# Side-chain preferences at the interface of an antibody Fv with an HPr family protein

The target, an HPr family phosphocarrier protein from Sphingomonadales: MQARTISRSPQNFWGKRSEAGKRSAWGSNRLSKVSAQVLIVNKRGLHARASAKFVGTVAAMQGANVQVTKDRHSAAGGSILGLMMLGAAKGDEITISVEGSDAETQLAELVALIDTGFGED

The starting antibody Fv: VH: QVQLVQSGAEVKKPGSSVKVSCKASGYSFRDLMISWVRQAPGQGLEYLGIIVRKFDFRNYNEKFKGRVTITADKSTSTAYMELSSLRSEDTAVYYCARIDQDPETQDSSVDVWGQGTMVTVSS VL: DVVMTQSPLSLPVTLGQPASISCRSSQSISINSSESALYWFQQRPGQSPRRLIYKASNRDSGVPDRFSGSGSGTDFTLKISRVEAEDVGVYYCMQSLRLPWTFGQGTKLEIK

A model of the two together, with the target as the first chain:
């Protein structure tokens, strides 16, 4: 697995975050948005089988809003057709964005799937 | 302008098969993307499957347990939907529809519909 | 499968009055932060379906501006600001985010 860029865009829009309140009524409801740039490494890129694996992984997630971007075009992470239409090939860089309460863990799982070439050559 | 013209109505016996054609005009075969949807009399719309020629990709609604087969013929720019092991509940109007893709978000749906093909399954 | 639930299933409306149809998905069908894979179709008696609205809120070409769509996530609405006689028919929502594509049950709009 090669180098990649991970960036985080937290969205704490329910007023101020209270650091002292800890498990206060609002403090556990924040949504995180995180992203990573990932290189496509499998021979056939984001073709039908790879896209189906990605979508299957996203479908198993709870509360995740996943988006995949290549250049200036994007697709929903739950859409096999959308992912295939991006046309991401081996050597292309894509950005995976995840929004939700467990976004960092979910992003890491998707990055690992891509880094291992979707279990392909 | 894109047009989808379907084959004519059919009357079939239980246990047989039907193959409905959908000829696309105004539209490159390489870019052929067709969905099949059916509607039983007085009922709603039901997805059968899609073919996306560009990627040689097919998807079928698992509800039909492998009874649906979707193919395409390059020489005639025609898509086909075959439904096997017909039952009386398969009596419906069968539609083909063009898949329309948003180039910015890659999201897809159907925009142009064929005229429909009535398939009646009766003894 | 994503279950699409429409309400009401039967909608009698006085000519010239507004109409509103609800569509709810069993899970989020958001494409991104502002767009959803939600589509509205009109089927007039004896005709093939016609797409009215794409991506929840965008009118298709040739669709009158009295039709509008709204909503996000799991809750969507089709509104007709002033119902006309030609609006009689059945209206379907559909999600295209996940295969199989699924439709709502349909809402039959009638002039009372």

The site combines a largely hydrophobic helical surface (Ala48, Ile80, Leu81, Gly82, Met84, Met85 and Leu86), strand residues (Gln67 and His73 to Ala76) and a loop (Gly78 and Ser79). Binder residues carry the prefix H: for the heavy chain or L: for the light chain, and target residues carry none. Numbering is sequential along each chain.

Initially, CDR-H1 and CDR-H2 rest on the helical surface, while CDR-H3 reaches both that surface and the strand. All structures and changes in binding described here come from computation, not measurement. Each design is compared with the parent sequence, the best found up to that point.

## The heavy chain at the helical surface

The first design introduces H:Phe57Tyr in CDR-H2, where the phenylalanine lies against Ala48, Leu81 and Met84. The variant is predicted to bind more strongly than the parent sequence, and takes its place. Tyrosine keeps those contacts and also reaches Ile80. It plausibly preserves the fit of the ring while adding a polar tip, although the contacts alone do not establish the source of the gain.

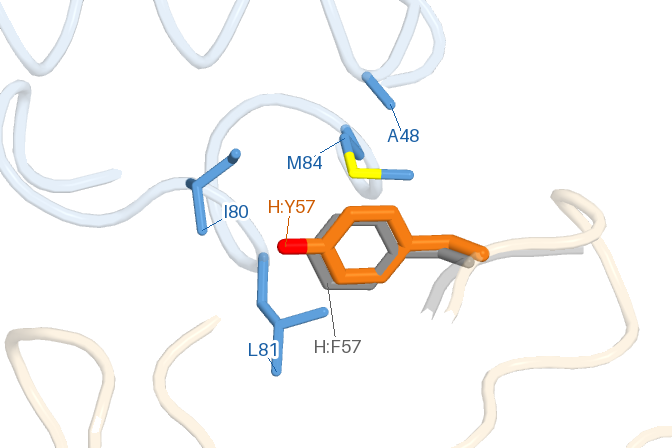
H:Phe57Tyr, with the old side chain in gray, the new one in orange, and target residues Ala48, Ile80, Leu81 and Met84 in blue. Only one of the repeated predictions is pictured each time, with dashes for its possible hydrogen bonds; the text goes by what most predictions agree on, which may be fewer bonds.

The next design pairs the reversion H:Tyr57Phe with H:Gln106His in CDR-H3, where glutamine sits among Ala75, Gly82, Met85 and Leu86. In silico, the pair should lower affinity, and it is not kept. Histidine misses Ala75, and the backbone hydrogen bond from H:Pro103 to His73 disappears. A rigid ring may bridge strand and helix less well than glutamine, but the reversion probably contributes too. Phenylalanine also touches Ile80 here, so that contact is not peculiar to tyrosine.

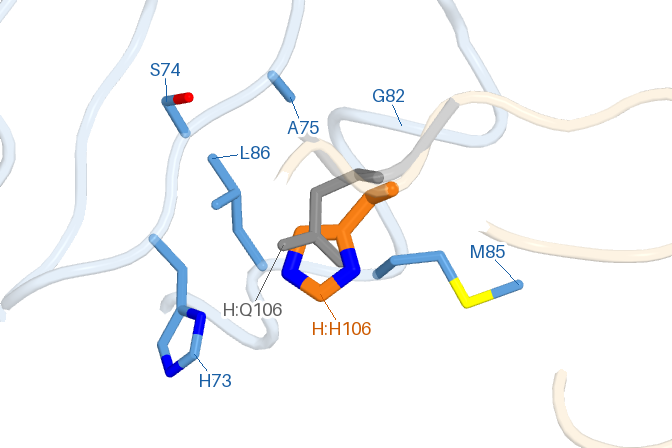
H:Gln106His with target residues His73, Ser74, Ala75, Gly82, Met85 and Leu86.

## CDR-H2 and CDR-L3 at the helix and adjoining loop

H:Val52Leu and L:Arg98Lys together alter peripheral positions: the valine only grazes Leu81 and Met85, and the arginine Gly78. With these mutations, predicted affinity rises, and both enter the parent sequence. The new side chains remain marginal, leucine near Leu81 and Met84 and lysine near Gly78. Elsewhere, L:Ile31 meets Ser74 and Ala75, and L:Asn32 meets Gln67, while H:Gln101 leaves Met85 and H:Pro103 and H:Glu104 lose their backbone bonds to the strand. The gain may reflect this redistribution toward the light chain.

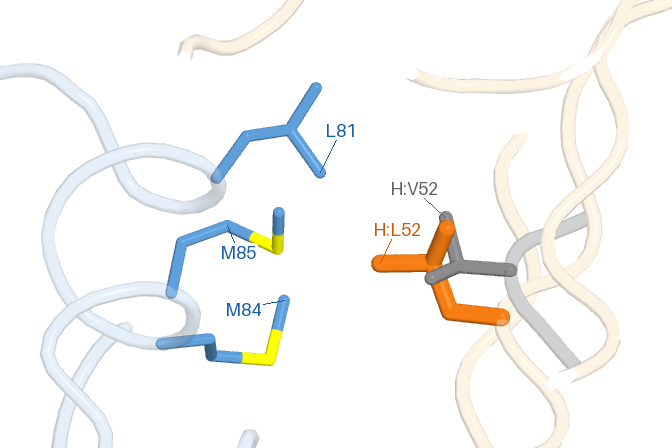
H:Val52Leu beside target residues Leu81, Met84 and Met85.

L:Lys98Arg alone then reverses the mutation that lightly brushes Gly78. Once arginine is back in the sequence, affinity is expected to be lower, so lysine stays. Arginine forms a hydrogen bond to the Gly78 backbone, but L:Asn32 parts from Gln67, perhaps because the larger guanidinium group changes how the light chain sits. This comparison isolates a preference for lysine and shows that an added hydrogen bond need not improve a design.

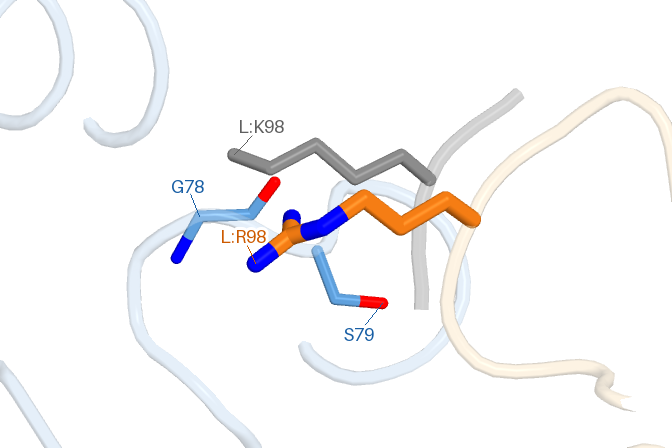
L:Lys98Arg beside target residues Gly78 and Ser79.

The following design combines H:Leu52Val, at the fringe of Leu81 and Met84, with H:Phe55Leu, replacing a ring that rests on Met84 and Met85. This variant is expected to show stronger binding, and it becomes the parent sequence. H:Leu55 retains both methionines, and the pose shifts. H:Lys54 and H:Gln101 now meet Met85, and H:Pro103 regains its bond to His73, whereas H:Met33 leaves Met85, H:Ile50 draws back from Leu81 and H:Tyr57 loses Ile80. The smaller side chains may let the loop settle differently, though neither mutation can be credited alone.

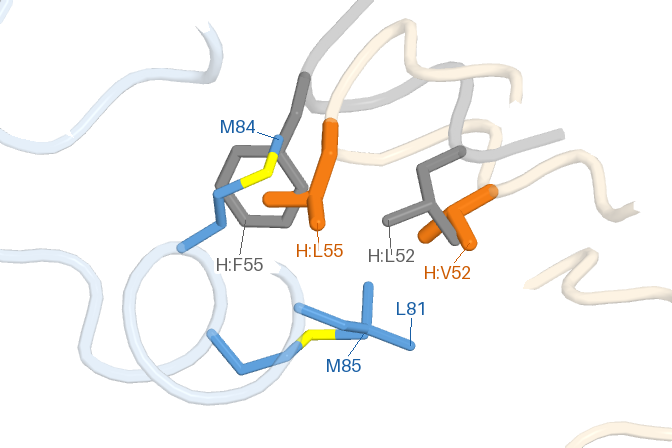
H:Phe55Leu and H:Leu52Val with target residues Leu81, Met84 and Met85.

## Contacts across the helix and strand

H:Leu55Ile changes that methionine-facing leucine, together with H:Ser108His at a CDR-H3 serine that scarcely reaches Leu81. In silico, these mutations should lower affinity substantially, and both are discarded. Isoleucine still contacts Met84 and Met85, and histidine lies against Leu81 and Met85, but H:Lys54 and H:Gln101 lose Met85. H:Gln106 trades its side-chain hydrogen bond to the Ser74 backbone for packing and a bond between backbones. Either the bulk of histidine or the β-branching of isoleucine could disturb the arrangement around Met85.

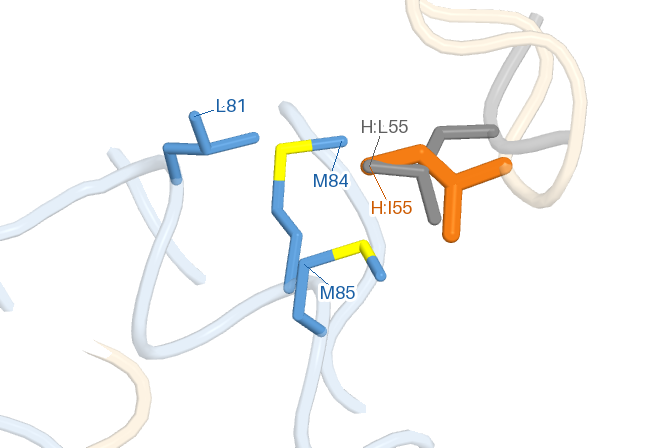
H:Leu55Ile with target residues Leu81, Met84 and Met85.

In CDR-L1, L:Ile31His replaces a residue whose backbone bonds to Gln67 in the parent sequence. With this mutation, computed affinity falls sharply, and isoleucine is retained. Histidine contacts Ala76 instead, and the hydrogen bonds from H:Gln106 to Ser74 and from L:Lys98 to Gly78 also vanish. Isoleucine therefore seems to help position both chains against the strand and loop.

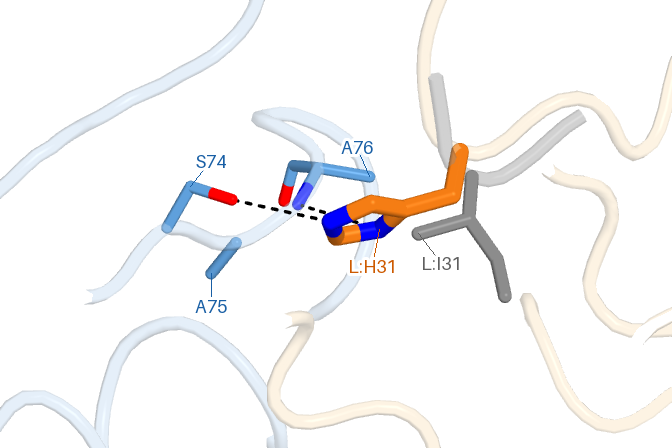
L:Ile31His near target residues Ser74, Ala75 and Ala76.

H:Val52Lys and H:Tyr57Arg replace the valine skirting Leu81 and Met85 and the tyrosine now seated on Ala48 and Met84. Once both are present, predicted affinity is much lower, and the parent sequence stands. No reliable pose emerges, so new contacts cannot be assigned. A likely difficulty is the cost of removing charged groups from water to place them on a hydrophobic surface.

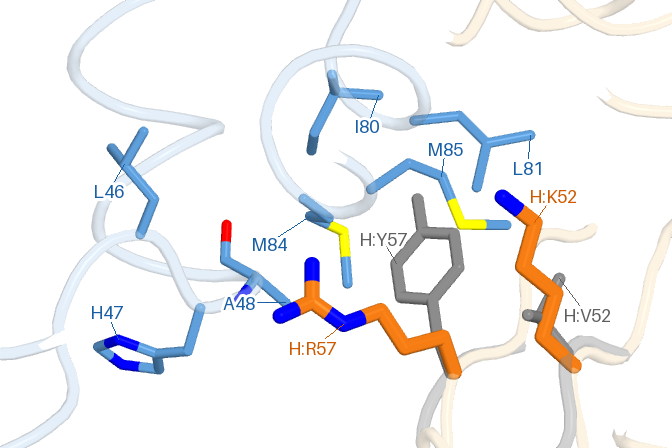
H:Tyr57Arg and H:Val52Lys laid onto the parent's pose, with target residues including Ala48, Ile80, Leu81, Met84 and Met85.

## CDR-H2 and CDR-H3 between Ala48 and His73

Another design joins H:Gln101Asn to H:Gln106Arg. The first glutamine touches Met85, while the second bonds to the Ser74 backbone and nestles among Ala75, Gly82, Met85 and Leu86. The variant is predicted to show far weaker binding than the parent sequence and is set aside. Asparagine keeps Met85, but arginine lies against His73 and bonds to the Met85 backbone. H:Ile50 and H:Ser108 gain Leu81, while H:Lys54 and H:Leu55 lose Met85 and H:Glu104 loses its backbone bond to Ser74. Arginine may be too long for the space that glutamine fills.

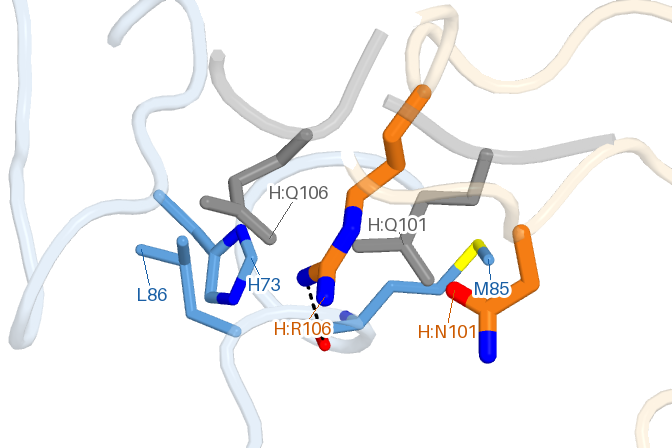
H:Gln106Arg and H:Gln101Asn, with the parent laid onto the new pose, beside target residues His73, Met85 and Leu86.

H:Ile50Val and H:Tyr57Val shorten, respectively, a side chain at the edge of Leu81 and the one covering Ala48 and Met84. In silico, the combination should greatly lower affinity, so it is not carried forward. The variant cannot be placed on the target with confidence. Valine is hydrophobic, but probably too short to replace the aromatic ring.

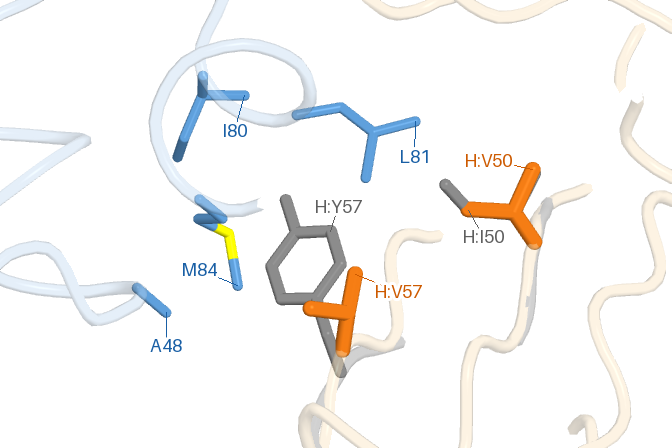
H:Tyr57Val and H:Ile50Val laid onto the parent's pose, with target residues Ala48, Ile80, Leu81 and Met84.

H:Lys54Leu and H:Pro103His alter a lysine lying along Met85 and a proline whose backbone bonds to His73. With this pair, modelled affinity falls steeply, and neither is kept. Histidine preserves the backbone bond, but leucine finds no stable contact. H:Gln106 switches to bonding Ser74 through its own backbone, and the light-chain bonds to Gln67 and Gly78 are lost. The reach of lysine, the rigidity of proline, or both may support the parent's arrangement.

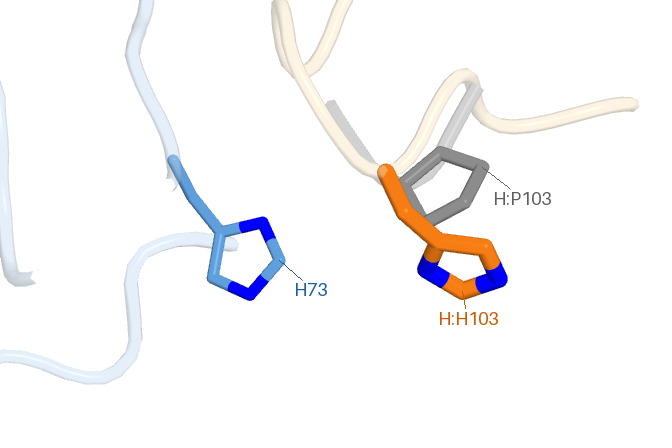
H:Pro103His beside target residue His73.

H:Gln101Asn, at the glutamine touching Met85, is next combined with H:Asp107Val, at an aspartate with no persistent target contact. Once these are in the sequence, affinity is predicted to be lower, and the parent sequence is unchanged. Asparagine still meets Met85 and valine remains unengaged, so the local contacts do not explain the result. The loss of the bonds from H:Gln106 to Ser74 and from L:Lys98 to Gly78 suggests an indirect effect on loop shape.

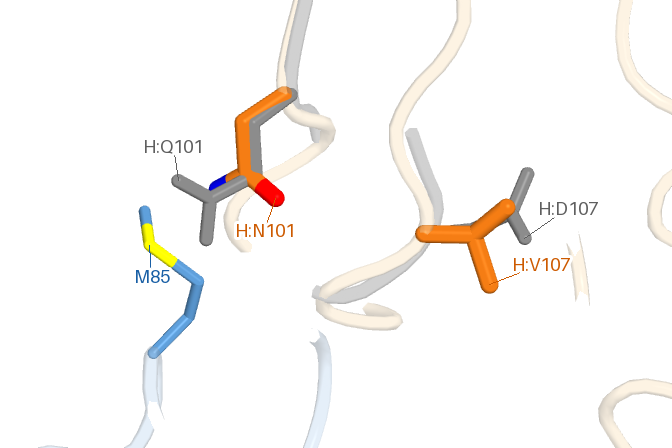
H:Gln101Asn and H:Asp107Val with target residue Met85.

H:Tyr57Ser, made alone, exchanges the ring on Ala48 and Met84 for a small hydroxyl-bearing side chain. The variant is expected to show much weaker binding, and tyrosine stays. As in the other designs without an aromatic residue here, the pose is uncertain. A hydroxyl apparently cannot compensate for the broad packing surface of the ring.

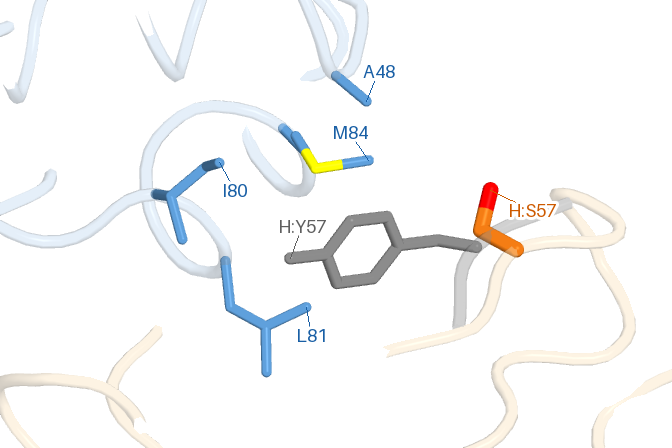
H:Tyr57Ser laid onto the parent's pose, with target residues Ala48, Ile80, Leu81 and Met84.

H:Tyr57Phe changes the same tyrosine, accompanied by H:Gln106Arg at the glutamine spanning Ser74, Ala75 and the helix. In silico, the pair should lower affinity markedly, and it is not adopted. Phenylalanine covers Ala48, Leu81 and Met84. Arginine bonds to His73 and touches Gly82 and Met85, but gives up Ser74, Ala75 and Leu86. L:Leu97 gains Ser79, while L:Lys98 loses its bond to Gly78. Both designs with H:Arg106 fare poorly, which implicates it, although neither tests it alone.

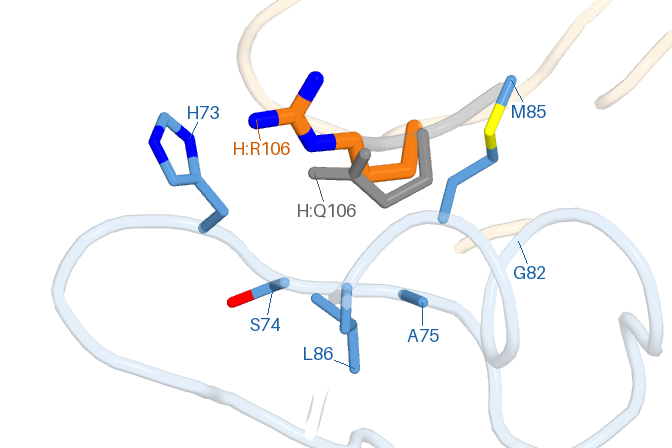
H:Gln106Arg with target residues His73, Ser74, Ala75, Gly82, Met85 and Leu86.

## The interface as a whole

The best design is the fifth, which differs from the start by H:Phe55Leu, H:Phe57Tyr and L:Arg98Lys. Its predicted binding is far stronger than that of the starting Fv, and its interface is modelled with confidence.

Its sequence: VH: QVQLVQSGAEVKKPGSSVKVSCKASGYSFRDLMISWVRQAPGQGLEYLGIIVRKLDYRNYNEKFKGRVTITADKSTSTAYMELSSLRSEDTAVYYCARIDQDPETQDSSVDVWGQGTMVTVSS VL: DVVMTQSPLSLPVTLGQPASISCRSSQSISINSSESALYWFQQRPGQSPRRLIYKASNRDSGVPDRFSGSGSGTDFTLKISRVEAEDVGVYYCMQSLKLPWTFGQGTKLEIK

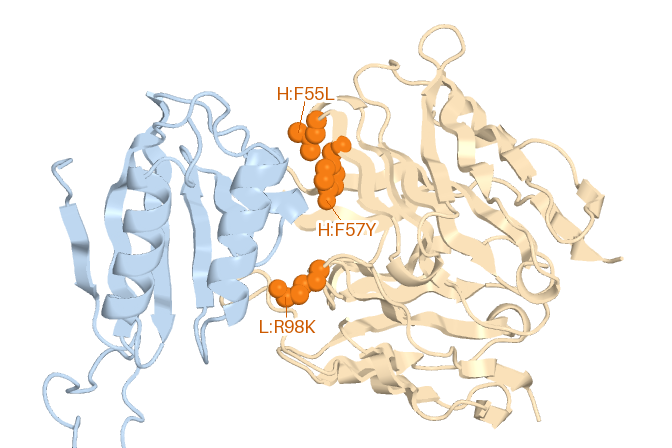
The whole final complex, with the target in pale blue, the binder in pale orange and the side chains that differ from the start as orange spheres.

The predictions favor a binder that covers the hydrophobic helical surface while hydrogen bonding to the neighboring strands and loop. On the helical side, this means an aromatic residue at H:57, preferably tyrosine, over Ala48 and Met84. The best combination also places leucine at H:55 against both methionines, with the long, flexible H:Lys54 and H:Gln101 alongside Met85.

Glutamine appears best suited to H:106, where it links the helix to the Ser74 backbone, flanked by backbone bonds from H:Pro103 to His73 and from H:Glu104 to Ser74. In the light chain, single mutations support isoleucine over histidine at L:31, near Gln67, and lysine over arginine at L:98, near Gly78.

The predictions argue against small or charged replacements for the H:57 ring. On the less direct evidence of paired mutations, they also disfavor histidine or arginine at H:106, added bulk at H:108, and changes that cost the hydrogen bonds to the Ser74 and Gly78 backbones.